Fitting a nanobody to a Haloarculaceae N-acetyltransferase

The site on this N-acetyltransferase from Haloarculaceae posed a problem of mixed chemistry. Across its strands, helices and loops, greasy side chains lay among charged and polar ones. A binder had to cover nonpolar surface without stripping water from polar groups and leaving them unpaired.

Target sequence: MPGPVFCHSERLTYRLVDEGDYEFVRSNWNNPHVWRRMPINEALSRDGIAEWVEADETMHLLVCSDDDPETPLGLVYLFDIAPRSGHAELGYWLVPEAQGQGYATEAVDRCLQFAFGDQRLHKVIARIFAANGPSRRVVERFDFREEGRLREYHYTDGEYRDLLIYGLLSSEWDSA

Starting nanobody (VHH): EVQLVESGGGLVQAGGSLRLSCVASGITISDKVMAWYRQPPGNERDWVATIVRQFTAYADSVKGRFTVSRDNAKNTLYLQMNSLEPEDTATYYCWDDSEKIWGQGTLVTVSS

In silico complex, binder last:
């Protein structure tokens, strides 16, 4: 069963993750095309997904096309939301067939509108593998600034990888 | 057994306000995903607003005018509708995502 609609952007509908969506999230989270591009510390189990989705300091949105809103294309999410200090971390991924169509940029933009506009956060960060050129280009389009580099921070696919820390202040984002 | 009952609809002049209530029985709505939808006459049901934990979201057509909230002690979901326009005329339904159920609806008519 698809989760309820939470918001829209030009071509995309964003739905809350519901129990009927857990297998989609689990199978893609554990998919090499996703975890090789994200700083994922561990695979998600069924019990882990429910806990992860329901955590108070998170918001997970399924990315769906307006043309086929019942078929999810990926996930965009905020986590470690700290309302008092006003910051959160952004994450996202798309299934392979949804990549290369500008959907990641559109989804990130809508998520930033939620973070800065609706939640009135002060800062959003993103952690991206140094070798992940596509994800770096997406966040750099929004003027995220590289604020740090954690050398050999994650072990994935047989090698240690550097992790970049990007940050964006609300005053630096104004797509109006 | 599990029921959602909307109330608070009626006739109101453009620019006016209404507050809709959705009282739940047989289920506790605290921290549940709840939503408001509306069905204009002769049209399909359109999404209006969603509440999940402390987060809320709104359709573009109502953003800034409508506010969704809930009172956990009364097990009641609310929709505050301000600056009403004739285009807001519809039957309003609440939705509980955990049980996948609709309320019976309450009619709102906005006259010019």
């Amino acid at each position: 069963m698809p989760g309820p609609v939470f918001c829209h952007s030009e071509r995309l509908t964003y739905r809350l993750v519901d129990e009927g969506d857990y297998e989609f999230v689990r199978s893609n989270w554990n998919n090499p095309h996703v975890w090789r591009r994200m700083p994922i510390n561990e695979a998600l189990s069924r019990d882990g997904i429910a806990e992860w989705v329901e955590a108070d300091e998170t918001m997970h949105l399924l990315v769906c096309s307006d043309d086929d809103p019942e078929t999810p294309l990926g996930l965009v999410y905020l986590f470690d939301i700290a309302p008092r200090s006003g910051h959160a971390e952004l994450g996202y991924w798309l299934v392979p067939e949804a990549q290369g169509q500008g959907y990641a940029t559109e989804a990130v933009d809508r998520c930033l509108q939620f973070a800065f506009g609706d939640q009135r956060l002060h800062k959003v960060i993103a952690r991206i593998f140094a070798a992940n050129g596509p994800s770096r280009r997406v966040v750099e389009r929004f003027d995220f600034r590289e604020e740090g580099r954690l050398r050999e921070y994650h072990y994935t696919d047989g090698e240690y990888r550097d992790l970049l820390i990007y940050g964006l202040l609300s005053s630096e984002w104004d797509s109006a | 057994e599990v029921q959602l009952v909307e109330s608070g609809g009626g006739l109101v002049q453009a620019g006016g306000s209404l507050r809709l209530s959705c009282v739940a029985s047989g289920i506790t709505i605290s921290d549940k995903v709840m939503a408001w939808y509306r069905q204009p006459p002769g049209n399909e049901r359109d999404w209006v607003a969603t509440i999940v934990r402390q987060f809320t979201a709104y359709a573009d057509s109502v953003k800034g005018r409508f506010t969704v909230s809930r009172d956990n002690a009364k097990n009641t979901l609310y929709l505050q509708m301000n600056s009403l326009e004739p285009e807001d005329t519809a039957t309003y339904y609440c939705w509980d995502d955990s049980e996948k159920i609709w309320g019976q609806g309450t009619l709102v008519t906005v006259s010019s």

Every structure here was computed, and every effect came from comparing predicted interfaces, with nothing measured. Residues are numbered sequentially along each chain, without an antibody scheme. Each mutant was compared with the parent sequence, meaning the best design up to that point.

The first mutant carried Phe55Val in CDR2. The starting nanobody had no reliable docking position, so Phe55 had no assignable partners. Predicted binding decreased, and the change was dropped. The mutant could not be placed reliably either, which left no contacts to explain the difference.

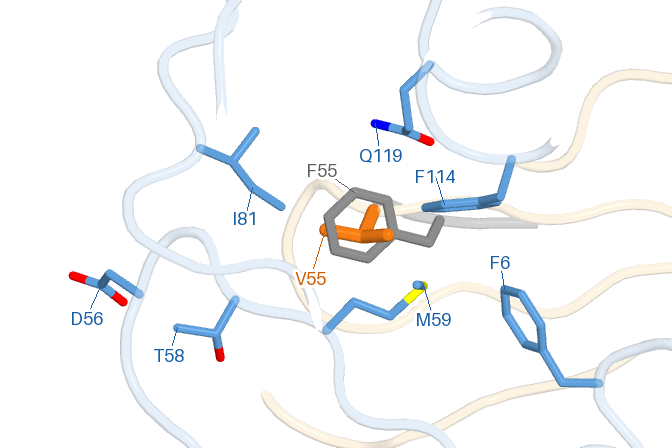
Phe55Val near target Phe6, Met59, Ile81 and Phe114, with the old side chain gray, the new one orange and target residues blue. Only one of the repeated predictions is pictured each time, with dashes for its possible hydrogen bonds; the discussion ignores those that don't recur across predictions.

Val52Leu and Thr56Ser came next, both at CDR2 positions that still had no defined contacts. The pair was predicted to benefit binding and became the parent sequence. The nanobody now had a definite placement, with Leu52 against target Leu16 and the backbone of Ser56 hydrogen bonded to target Gln119. The longer leucine may have reached nonpolar surface that valine could not, though neither change was tested alone.

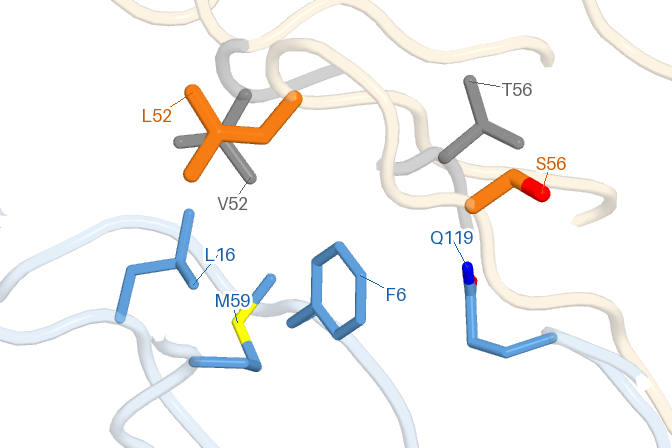
Val52Leu and Thr56Ser with target Phe6, Leu16, Met59 and Gln119.

Val33Trp in CDR1 was combined with Tyr58Glu in CDR2. Val33 had rested on target Pro4, while Tyr58 had grazed target Arg110 and Asp118. The modelled verdict was a badly impaired binder, and neither change was kept. The docking became uncertain. Tryptophan may have been too bulky beside Pro4, or glutamate may have been repelled by Asp118.

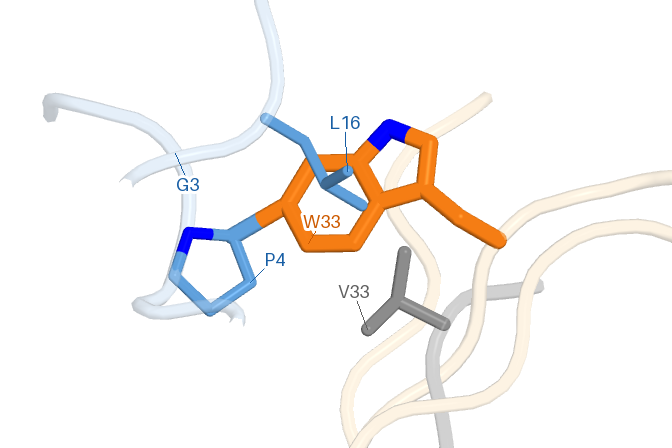
Val33Trp with target Gly3, Pro4 and Leu16.

Phe55Met replaced a ring that now lay against target Thr58, Met59, Ile81 and Phe114. Predicted binding fell steeply, and the parent sequence stayed. The mutant had no dependable placement. Methionine is also hydrophobic, so the patch probably needed more than grease, perhaps the broad, rigid face of a ring.

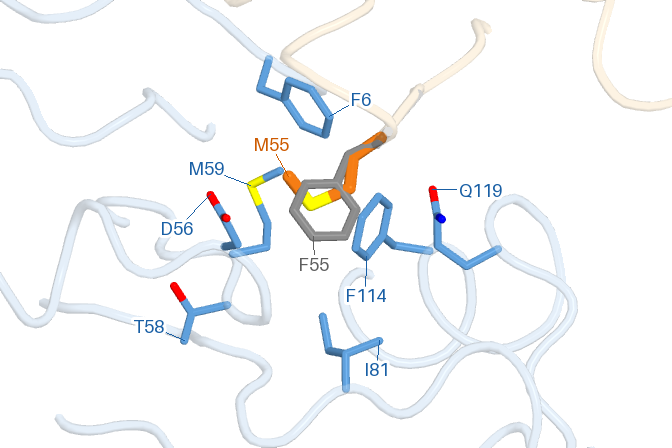
Phe55Met, laid onto the earlier design's pose, with target Thr58, Met59, Ile81 and Phe114.

Leu52Ser and Ser56Asp altered the leucine touching target Leu16 and the serine whose backbone bonded to target Gln119. Together they were predicted to be very detrimental and were discarded. No clear binding arrangement remained. Serine would offer Leu16 little nonpolar surface, and aspartate would bring a negative charge near target Asp118, so either could have been responsible.

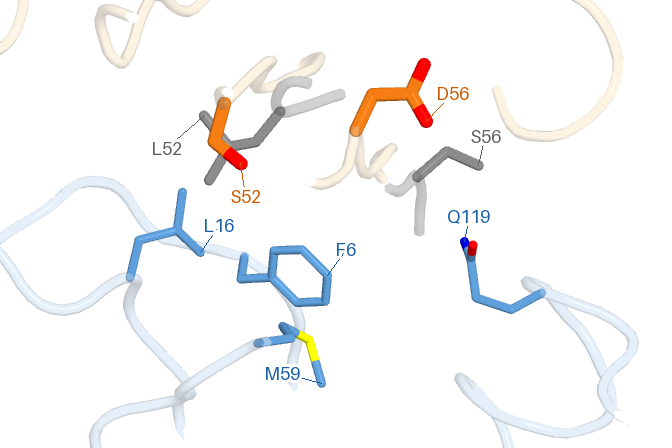
Leu52Ser and Ser56Asp with target Phe6, Leu16, Met59 and Gln119.

Leu52Tyr was paired with Gln54Asn. Leu52 had touched target Leu16, and Gln54 had hydrogen bonded to the backbone of target Asp56. The prediction was an improved binder, which became the parent sequence. Tyr52 covered both target Phe6 and Leu16, while Asn54 only brushed target Gln119. Binder Phe55 traded target Thr58 for Phe6, and Ser56 lost its backbone bond to Gln119. Wider nonpolar coverage plausibly outweighed the lost hydrogen bonds, although the tyrosine's share was not isolated.

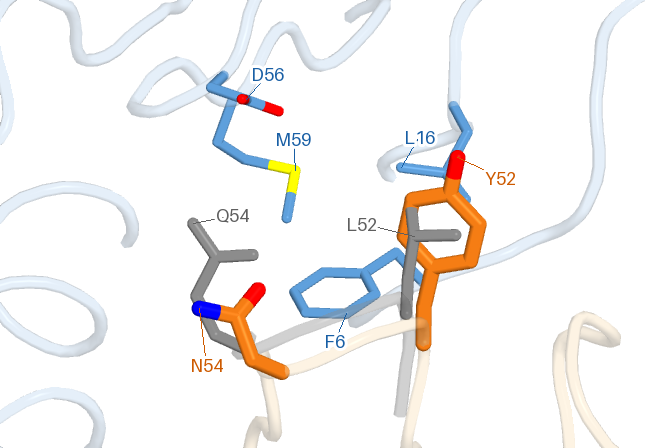
Leu52Tyr and Gln54Asn with target Phe6, Leu16, Asp56 and Met59.

Val33Trp was tried again, this time with Ser56Leu. Val33 still sat on target Pro4, and Ser56 lightly touched target Phe6, Phe114, Asp118 and Gln119. Computed binding dropped sharply, so both were set aside. The nanobody again lacked a trustworthy placement. Both mutants containing Trp33 had now behaved this way, suggesting limited room near Pro4, but each carried a second change that could have done the damage.

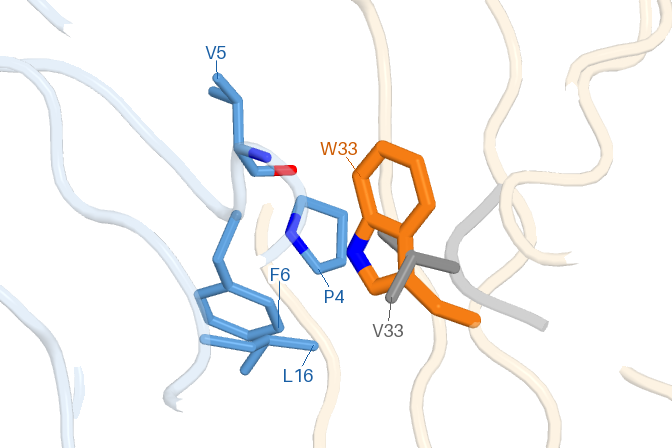
Val33Trp with target Pro4, Val5, Phe6 and Leu16.

Another mutant joined Phe55Trp to Ser56Pro. Phe55 had been nestled among target Phe6, Met59, Ile81, Phe114 and Gln119, with Ser56 making its light contacts alongside. This pair was predicted to harm binding and was not kept. Trp55 retained most of those partners but exchanged Phe6 for Thr58, and Pro56 skimmed the same residues as serine had. The larger ring may have fitted less well, or proline may have constrained the backbone unfavorably.

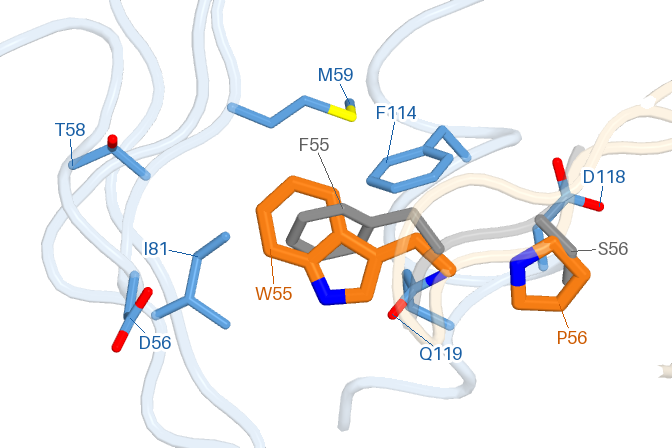
Phe55Trp and Ser56Pro with target Thr58, Met59, Ile81, Phe114, Asp118 and Gln119.

Tyr58Gln changed a residue that leaned on target Asp118 and hydrogen bonded through its backbone to target Arg110. The mutant was modelled as a poorer binder, so tyrosine stayed. Gln58 made only glancing contact with either residue. Glutamine has the same backbone atoms, so the missing bond suggested that the ring had helped hold this stretch in position.

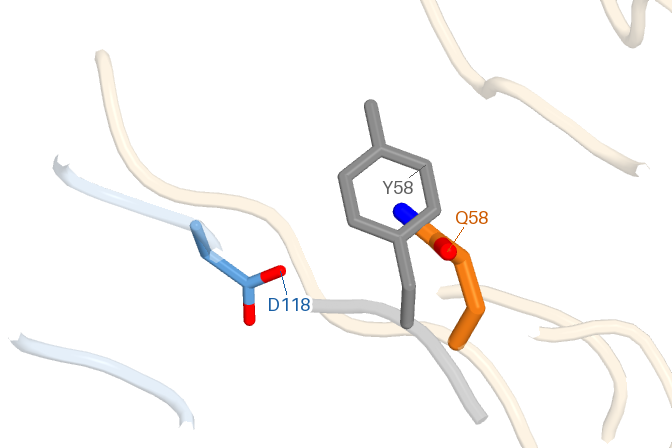
Tyr58Gln beside target Asp118.

Asp31Glu in CDR1 came with Ser56Thr. Asp31 had no consistent target partner, and Ser56 was only loosely touching its neighbors. Predicted binding was essentially unchanged, and the parent sequence was retained. Glu31 likewise found no partner, while Thr56 brushed the same target residues as serine, including Phe6 and Asp118. Conservative changes at such lightly engaged positions apparently mattered little.

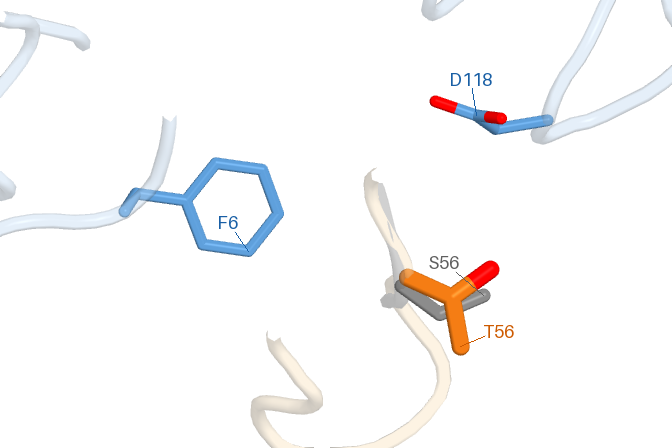
Ser56Thr with target Phe6 and Asp118.

Thr50Phe changed a CDR2 residue that both touched target Phe6 and hydrogen bonded to its backbone. It was predicted to be strongly detrimental and was dropped. The mutant could not be docked with any certainty. Phenylalanine removed the hydroxyl and added a large ring where the chains came close, probably costing both the bond and the fit.

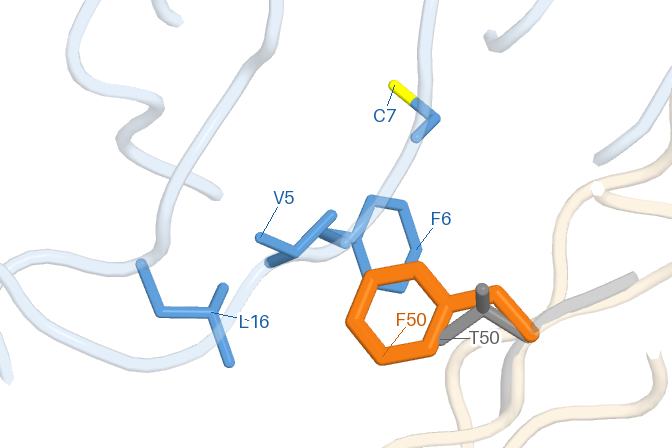
Thr50Phe, laid onto the earlier design's pose, with target Val5, Phe6, Cys7 and Leu16.

Tyr52Asn replaced the ring spanning target Phe6 and Leu16. The computed result was a much poorer binder, so Tyr52 remained. The placement became unreliable. This single change supported the idea that position 52 needed a sizeable nonpolar surface, which a short amide could not supply.

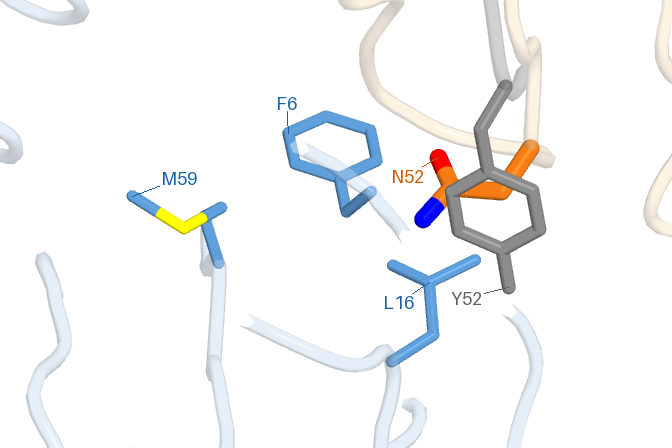
Tyr52Asn with target Phe6, Leu16 and Met59.

Phe55His changed the ring seated among target Phe6, Met59, Ile81, Phe114 and Gln119. Predicted binding showed a large decrease, and the parent sequence stood. His55 still met Phe6, Met59 and Phe114 but no longer lay against Ile81 or Gln119. A ring alone was evidently not enough, probably because imidazole is smaller and its polar nitrogens are costly to bury.

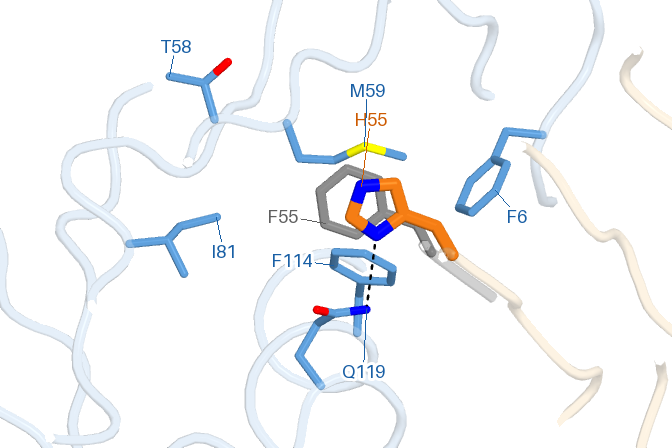
Phe55His with target Phe6, Met59, Ile81, Phe114 and Gln119.

Ser56Lys and Ala57Lys were introduced together. Ser56 had been lightly engaged near target Asp118 and Gln119, and Ala57 had sat against target Phe6. The pair was predicted to damage binding severely and was rejected. No stable docking emerged, despite the nearby Asp118 as a possible salt bridge partner. The long, charged side chains may have crowded Phe6 or been repelled by target Arg110.

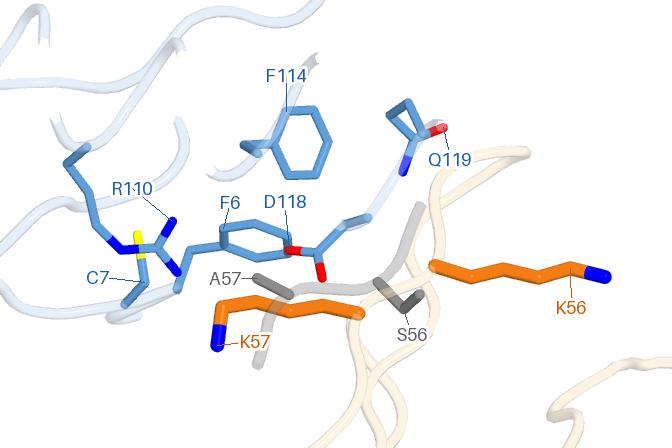
Ser56Lys and Ala57Lys with target Phe6, Arg110, Phe114, Asp118 and Gln119.

Thr50Val was combined with Ser56Phe, replacing the threonine bonded to the backbone of target Phe6 and the loosely engaged serine. The modelled binder was greatly impaired, and neither change carried forward. Val50 still touched Phe6 but lacked the hydrogen bond. Phe56 lay against target Asp118 and made a backbone bond to Gln119, and Tyr52 gained target Met59. However, framework Trp47 lost target His8, and Phe55 lost target Phe6 and Gln119. Since valine is nearly threonine's shape, the missing hydroxyl was a likely cause, though the bulk of Phe56 could also have shifted the interface.

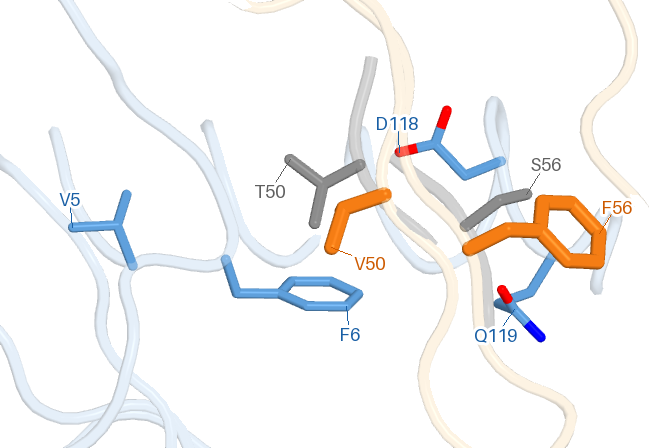
Thr50Val and Ser56Phe with target Val5, Phe6, Asp118 and Gln119.

Thr50Ser removed a methyl group from the same residue, which in the parent sequence touched target Phe6 and bonded to its backbone. Predicted binding increased greatly, and this became the parent sequence. Ser50 kept both interactions. Binder Val33 gained target Phe6 and Leu16, and framework Tyr37 formed a hydrogen bond to target His8, while Phe55 gave up Phe6. Losing the methyl probably let the surfaces settle closer with the hydroxyl still engaged, a reading that also fitted the valine and phenylalanine mutants.

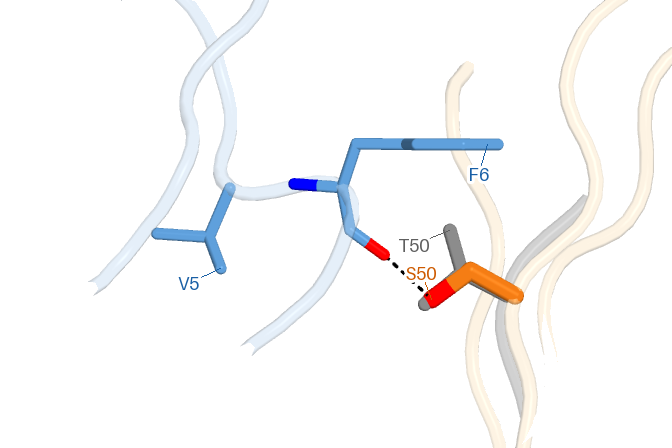
Thr50Ser with target Val5 and Phe6.

Phe55Thr was paired with Tyr58Asn. Phe55 had covered target Met59, Ile81, Phe114 and Gln119, while Tyr58 had rested on target Asp118 and made backbone bonds to it and Arg110. The pair was predicted to weaken binding and was not adopted. Thr55 touched only target Phe6 and Phe114, Asn58 just grazed Arg110, and Ser56 lost the backbone bond to Gln119 that it had regained in the parent sequence. Both smaller residues gave up contact surface, so each may have contributed.

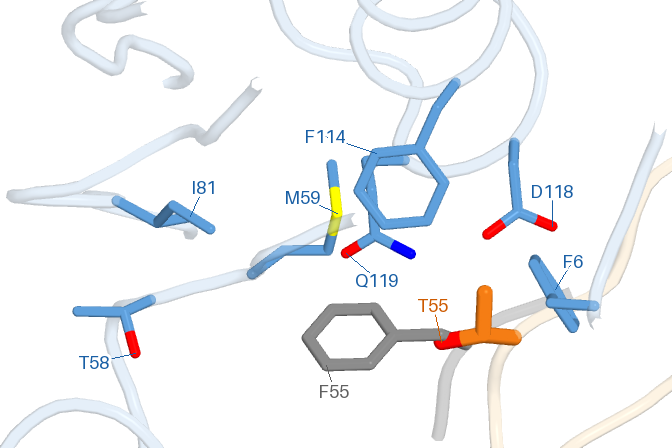
Phe55Thr with target Phe6, Met59, Ile81, Phe114 and Gln119.

The best design overall was the Thr50Ser mutant, which differed from the start by Thr50Ser, Val52Tyr (by way of leucine), Gln54Asn and Thr56Ser. It was predicted to bind far better than the starting nanobody, with a confidently modelled interface.

Final sequence: EVQLVESGGGLVQAGGSLRLSCVASGITISDKVMAWYRQPPGNERDWVASIYRNFSAYADSVKGRFTVSRDNAKNTLYLQMNSLEPEDTATYYCWDDSEKIWGQGTLVTVSS

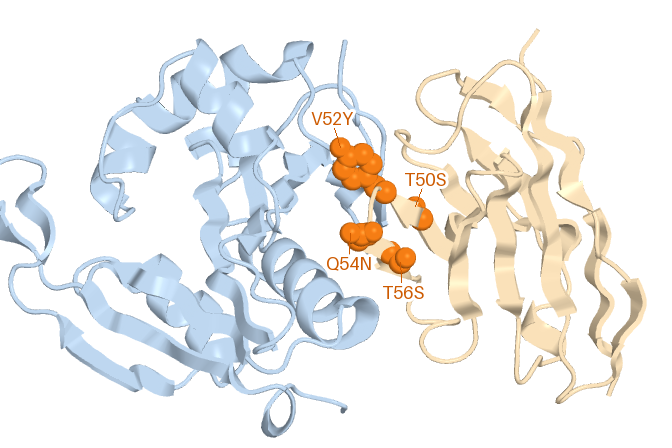
The final complex, with the target pale blue, the binder pale orange and side chains that differ from the start as orange spheres.

What the predictions favored was a close fit around the target's N-terminal stretch, especially Phe6, which met binder Val33, Ser50, Tyr52 and Ala57. Position 50 did best with a small hydroxyl side chain bonding to the Phe6 backbone, and position 52 with a large, mostly nonpolar one spanning Phe6 and Leu16. Along the same stretch, binder Trp47 covered target Cys7 and His8, Tyr37 bonded to His8, and CDR3 Asp97 touched target Pro4 and Val5 and bonded to the Val5 backbone. Those binder positions were never varied.

Beside that stretch, the patch around target Met59, Ile81 and Phe114 favored phenylalanine at binder position 55 over every replacement tried. The polar edge of target Arg110, Asp118 and Gln119 was met largely by binder backbone, with tyrosine preferred at 58 and a small serine or threonine tolerated at 56. The predictions argued against bulk at 50, short polar residues at 52 and giving up the ring at 58. Less certainly, because the evidence came from paired changes, they also disfavored tryptophan at 33 and large or charged side chains at 56 and 57.